The binder covered a surface of a PH domain-containing protein from Bilateria, formed mainly by strands and their connecting loops. Lysines and arginines lay there alongside aromatic and proline side chains. The starting design was a 63-residue minibinder that met this surface with two helices.

Target sequence: IHIKYVRVSQNRPLTRYLPTKDPTLDLVTFITSCGHNVDQCRHVMMTSSSCRGLLTKMTEGLGGRMRSWKKRWFVFDRSKKCLSYYVDSKESKPPRNIIYFQSIEDVFVDHLHQVNSPTPQLTFCLKTFDRMYYFVAASSDAMRIWIDVLFTGAEGHQNFL

Starting design: MSDEEKARRIEHVLEIFLIMAQLYSGELFGNPSLSPEERIELIADFLEFAEEELNNAKSILRS

This is the structural model for those sequences.
Amino acid sequence: IHIKYVRVSQNRPLTRYLPTKDPTLDLVTFITSCGHNVDQCRHVMMTSSSCRGLLTKMTEGLGGRMRSWKKRWFVFDRSKKCLSYYVDSKESKPPRNIIYFQSIEDVFVDHLHQVNSPTPQLTFCLKTFDRMYYFVAASSDAMRIWIDVLFTGAEGHQNFL
Amino acid sequence: MSDEEKARRIEHVLEIFLIMAQLYSGELFGNPSLSPEERIELIADFLEFAEEELNNAKSILRS
Repeated sequence: IHIKYVRVSQNRPLTRYLPTKDPTLDLVTFITSCGHNVDQCRHVMMTSSSCRGLLTKMTEGLGGRMRSWKKRWFVFDRSKKCLSYYVDSKESKPPRNIIYFQSIEDVFVDHLHQVNSPTPQLTFCLKTFDRMYYFVAASSDAMRIWIDVLFTGAEGHQNFL
Repeated sequence: MSDEEKARRIEHVLEIFLIMAQLYSGELFGNPSLSPEERIELIADFLEFAEEELNNAKSILRS
């Protein structure tokens, strides 16, 4: 099944099939078919089943009162069906968090600019069952790649009836 | 958001907390090569995670 990922307006259903249900999906092939040149983007490291790279993540501390933006090493892994992030690229400690595909509902560019991002034009959102994550990508190309990559794991998306 | 929906989302927060607690305890008790300093760092990392999860649960309650 070859359905292009399409980000649609609120008034349109998504396509009938999400790539997250295709057990034979090759991530590099799929992302390249979306029009990305993964080999030329120095900010992502992609295999057939994974995508790795640095993203700057909004973090709230001290009872949610102090926002900060922390650089984290993200690992998207289709075989484990999760997005994890680590303090650094060594991945030698347990991850700081795990976000399972089944909780990922949507991924999109931040158009509201309500979180005081250091780089609003490179900021995108990951909507999960229980919260909204905000990320700043290293470049526009990296942002567009990460959005499409993460959407292949959006198993919590309610568009398949 | 209804109280039932809030409860389901908070239950998910707890599920993730328990999974992460198991991962961190597995590293702390299952890796004999950790120095005392590395053990303290793992505890601190878990506490930071736990605080973020508590903040998320509070945010859900007040949504």

All structures and binding outcomes described here were computed, not measured. Each round edited the current lead, initially the starting design, and was compared with it.

## Round 1: position 55

Changing N to D at position 55 was predicted to weaken binding. Both side chains, on helix 2, only grazed the target around E60 and G63. The new negative charge may have been unwelcome near E60.

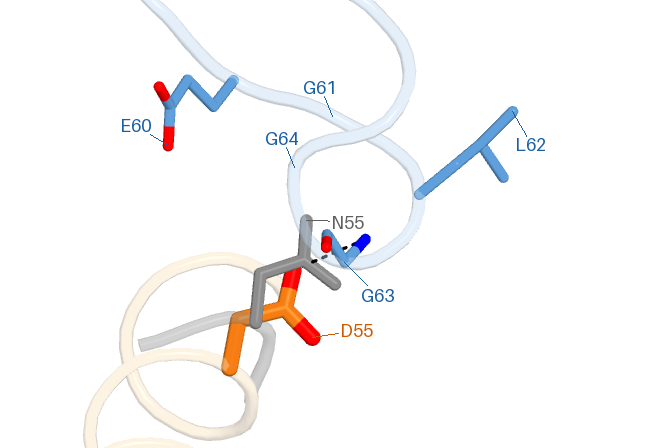
N to D at position 55 near target E60 to G64, with the old side chain gray, the new one orange and target residues blue. Throughout, dashed lines are the polar contacts of just the one model drawn; the text counts only contacts that most of the models share.

## Round 2: positions 42 and 51

L to A at position 42, with E to Q at position 51, ranked far worse. On helix 2, A42 lost the leucine's packing against target P94, while Q51 gained contact with target L62. The binder's salt bridges to target K93 also disappeared. Losing support along that stretch was a plausible cause, though neither edit was tested alone.

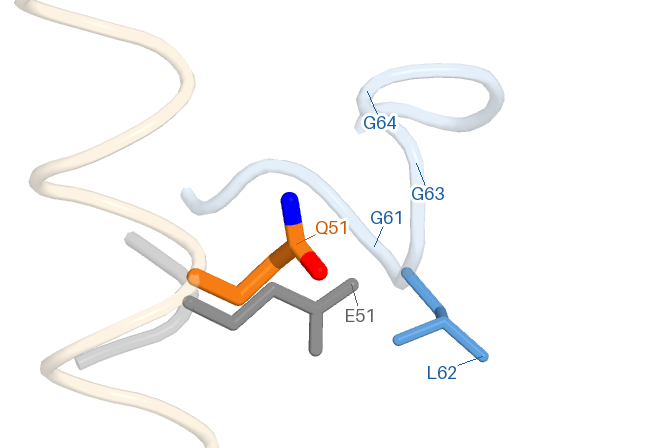
E to Q at position 51 beside target G61 to G64.

## Round 3: position 20

With M to V at position 20, the design was more likely to bind, by the model, and became the current lead. The methionine, on helix 1, had rested against target R96, N97 and I98, which valine only brushed. Binder D45 gained packing against target R96, while binder Y24 lost a backbone hydrogen bond to target P95. The smaller residue may have let the helices settle differently.

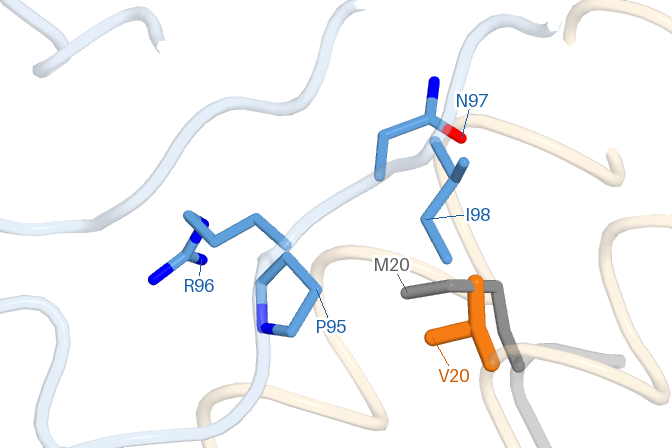
M to V at position 20 beside target P95 to I98.

## Round 4: position 16

I to L at position 16 ranked far worse. The isoleucine, on helix 1, had packed against target Y100, and the variant could not be placed reliably. The two side chains are equal in size, so the site probably depended on shape, perhaps on branching close to the backbone.

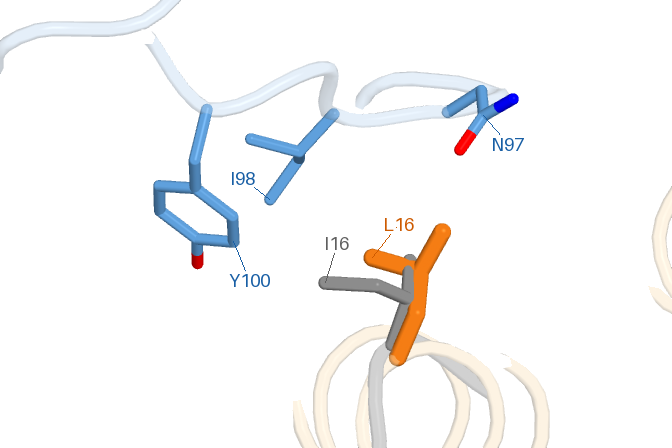
I to L at position 16 near target N97, I98 and Y100.

## Round 5: position 48

The model made binding far less likely after E to K at position 48. The glutamate, on helix 2, had formed salt bridges with target K70, R72 and R96. The variant had no dependable pose, consistent with repulsion between lysine and this positive cluster.

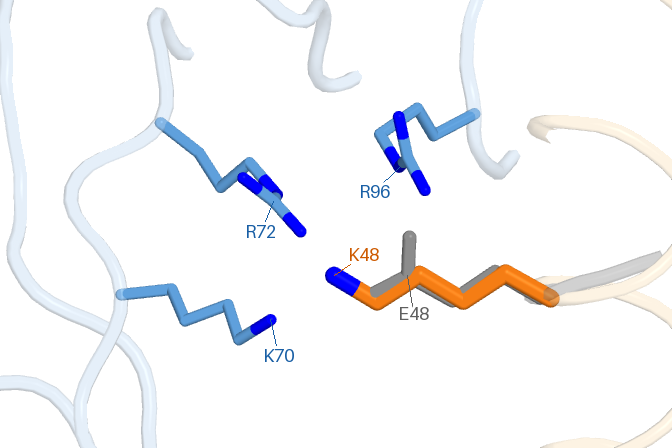
E to K at position 48, overlaid on the earlier pose, with target K70, R72 and R96.

## Round 6: position 9

R to F at position 9 was predicted to weaken binding sharply. The arginine, on helix 1, had lain against target F129, and the variant's placement was uncertain. A rigid ring may have fitted there less well than a flexible, charged chain.

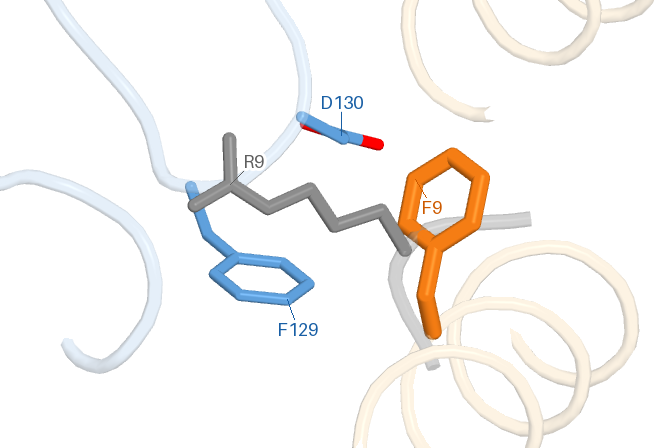
R to F at position 9 near target F129 and D130.

## Round 7: positions 16 and 60

A far worse ranking followed I to T at position 16 and I to A at position 60, and no reliable pose emerged. Binder I16 had packed against target Y100, whereas I60, on helix 2, had hardly reached target D130. Threonine kept the branching but added a hydroxyl, possibly a poor match for the ring face; the alanine could also have contributed.

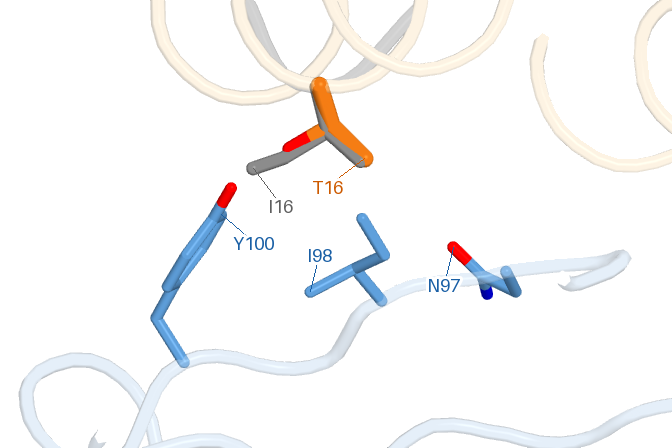
I to T at position 16 near target N97, I98 and Y100.

## Round 8: positions 9 and 27

R to K at position 9 and E to R at position 27 left the design far less likely to bind, by the model. The original helix 1 residues had touched target F129 and P94, respectively, and the variant's position was unresolved. Lysine preserved the charge, so the reversal at 27, near target K93, was the likelier cause.

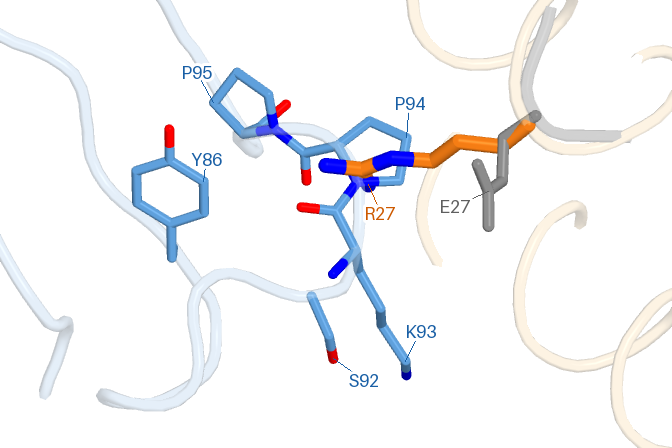
E to R at position 27, overlaid on the earlier pose, with target Y86 and S92 to P95.

## Round 9: positions 24 and 49

The pairing of Y to Q at position 24 with F to L at position 49 ranked far worse. Binder Y24 had covered target P94 from helix 1, and F49 had met target N97 from helix 2. No trustworthy pose was found without these rings, suggesting that at least one supplied needed packing.

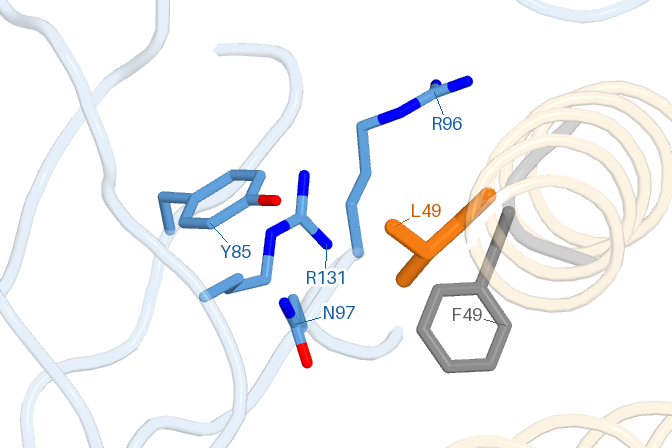
F to L at position 49, overlaid on the earlier pose, with target Y85, R96, N97 and R131.

## Round 10: positions 24 and 48

Y to H at position 24, with E to Q at position 48, was predicted to weaken binding greatly. Histidine still packed against target P94. Glutamine, however, replaced the salt bridges to target K70, R72 and R96 with a hydrogen bond to R96. The missing charge probably mattered, although the smaller ring may have too.

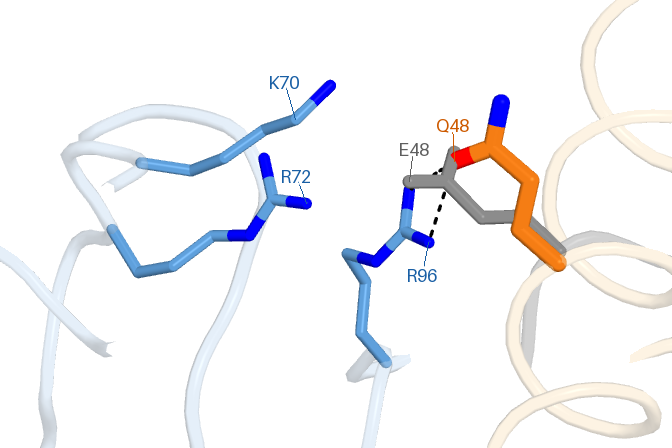
E to Q at position 48 facing target K70, R72 and R96.

## Round 11: positions 9 and 52

After R to M at position 9 and E to Y at position 52, the design ranked far worse and lacked a credible pose. Binder R9 had touched target F129, while E52, on helix 2, had paired with target K57 and packed against T59. Both edits removed charges, and tyrosine could not replace the salt bridge, but their effects were inseparable.

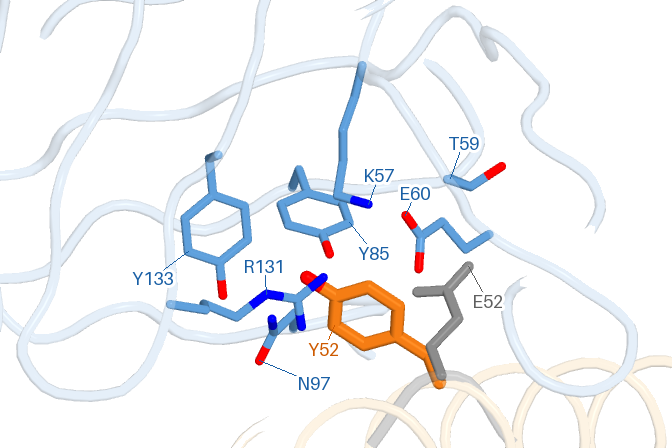
E to Y at position 52, overlaid on the earlier pose, with surrounding target residues including K57, T59 and R131.

## Round 12: positions 12 and 59

H to Y at position 12 and S to R at position 59 were together predicted to strengthen binding, and both were carried forward. On helix 1, tyrosine exchanged the histidine's hydrogen bond to target S103 for packing, and kept contact with F129 and D130. On helix 2, the serine had made no lasting contact, and arginine sat near the like charge of target R131. Binder E51 also gained contact with target L62. Broader packing may have explained the gain.

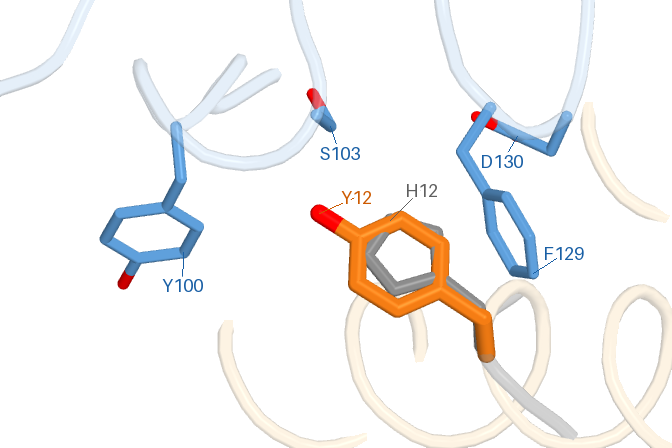
H to Y at position 12 among target Y100, S103, F129 and D130.

## Round 13: positions 8 and 27

R to A at position 8 and E to Q at position 27 left the ranking essentially unchanged, and neither was kept. On helix 1, alanine gave up most of the arginine's contact with target F129, while glutamine still touched target P94. Binder E52 gained a salt bridge to target R131. Neither original charge appeared essential.

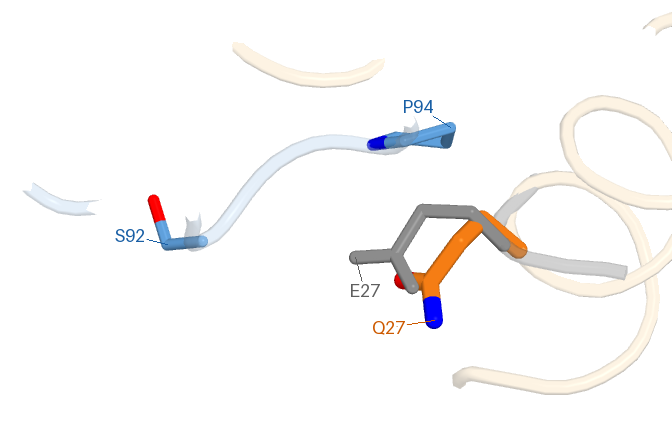
E to Q at position 27 beside target S92 and P94.

## Round 14: positions 9 and 16

R to K at position 9, with I to V at position 16, ranked better and gave the new current lead. Lysine stayed against target F129 and added a hydrogen bond to its backbone. Valine, still nonpolar and branched near the backbone, remained on target Y100, and binder V20 now packed against target I98. The shorter side chains may have allowed a closer fit. The result also pointed to R27 as the trouble in round 8.

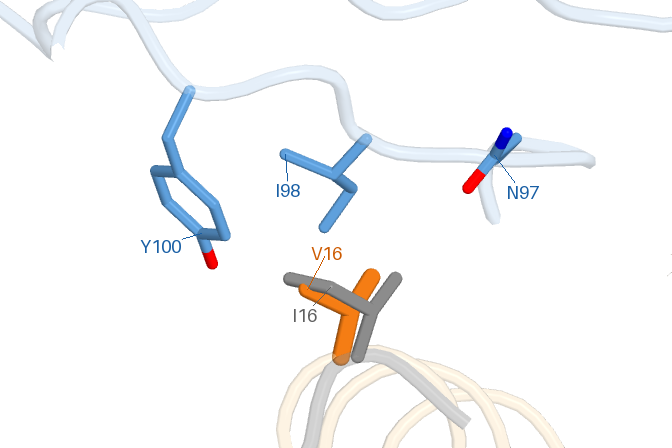
I to V at position 16 near target N97, I98 and Y100.

## Round 15: positions 48 and 56

Binding was about as likely, by the model, with E to D at position 48 and N to T at position 56, so the current lead stood. The shorter aspartate kept its salt bridge to target R96 but lost K70 and R72. Threonine, on helix 2, hydrogen-bonded to target R131 instead of D130 and packed against both. New hydrogen bonds from binder Y12 and Y24 may have offset the losses.

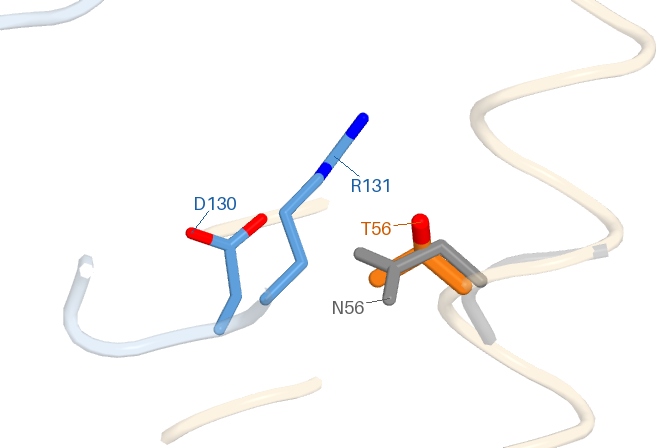
N to T at position 56 beside target D130 and R131.

## Round 16: positions 23 and 51

L to F at position 23 and E to R at position 51 were predicted to weaken binding substantially. On helix 1, phenylalanine extended the leucine's contact with target P95 to I98. Arginine lost the glutamate's packing and backbone hydrogen bond at target L62, and only skimmed E60 and G61. That loss, or crowding by the ring, could have been responsible.

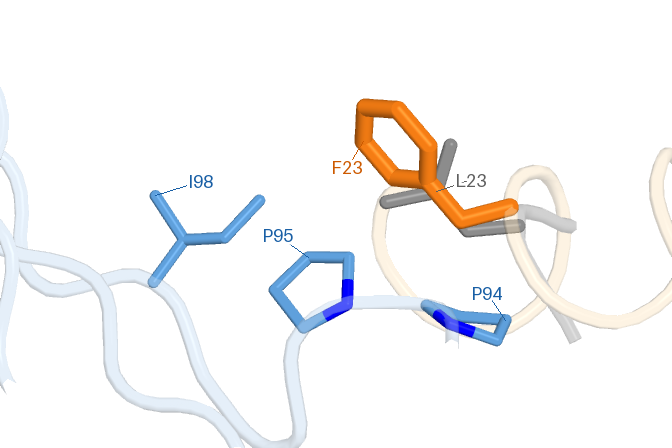
L to F at position 23 beside target P94, P95 and I98.

## Round 17: positions 9 and 42

K to H at position 9, combined with L to F at position 42, ranked far worse. Histidine retained the packing and backbone hydrogen bond at target F129, and phenylalanine touched target P94 as well as the leucine's partner, K93. These contacts did not explain the decline.

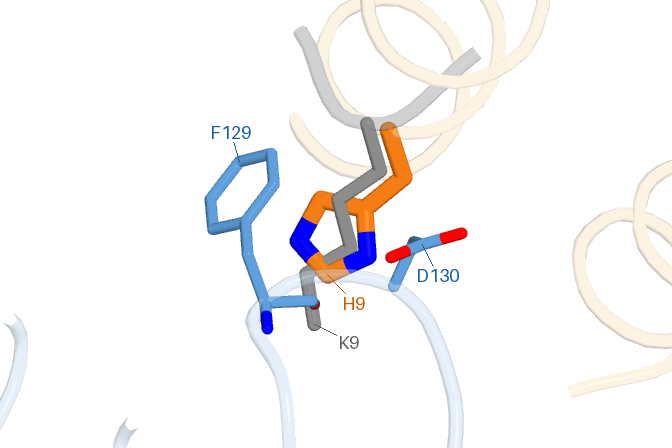
K to H at position 9 beside target F129 and D130.

## Round 18: positions 41 and 48

E to K at position 41 and E to Q at position 48 made binding far less likely, by the model, and left no reliable pose. On helix 2, E41 had paired with target K93, and E48 with target K70, R72 and R96. Reversing one charge and removing the other probably undermined the attraction to these basic residues.

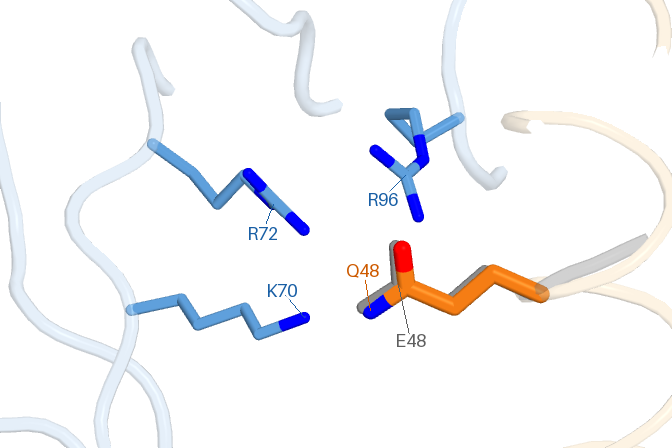
E to Q at position 48, overlaid on the earlier pose, with target K70, R72 and R96.

## The final design

The best design came from round 14 and ranked far better than the start, with a confidently predicted interface. It carried K9, Y12, V16, V20 and R59. In this model, binder R59 formed a salt bridge with target E60.

Final sequence: MSDEEKARKIEYVLEVFLIVAQLYSGELFGNPSLSPEERIELIADFLEFAEEELNNAKRILRS

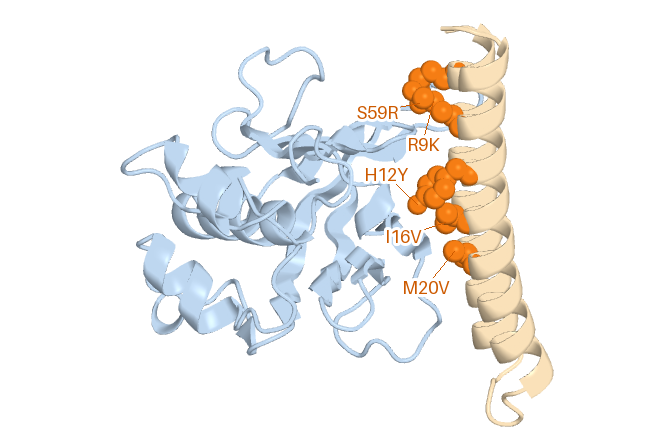
The final complex, with the target pale blue, the binder pale orange and side chains that differ from the start as orange spheres.

## What the predictions favored

On helix 1, the predictions favored compact, branched, nonpolar residues: V16 against target Y100 and V20 against target I98. The best design also placed a flexible, positive K9 and an aromatic Y12 around target F129, though each arrived with another edit.

On helix 2, they favored acids facing the target's basic residues, most clearly at position 48, opposite K70, R72 and R96, where aspartate also appeared tolerable. Binder E41, D45, E52 and E53 extended this pattern to target K93, R96, K57 and R131. Paired edits tentatively supported keeping binder L23, Y24 and L42 along target K93 to P95, F49 against target N97, and E51 against target L62.

The clearest binder residues to avoid were lysine at 48, leucine at 16, phenylalanine at 9 and, less severely, aspartate at 55. Glutamine at 48 and positive charges at 27, 41 or 51 were also disfavored, although they were tested only alongside other edits.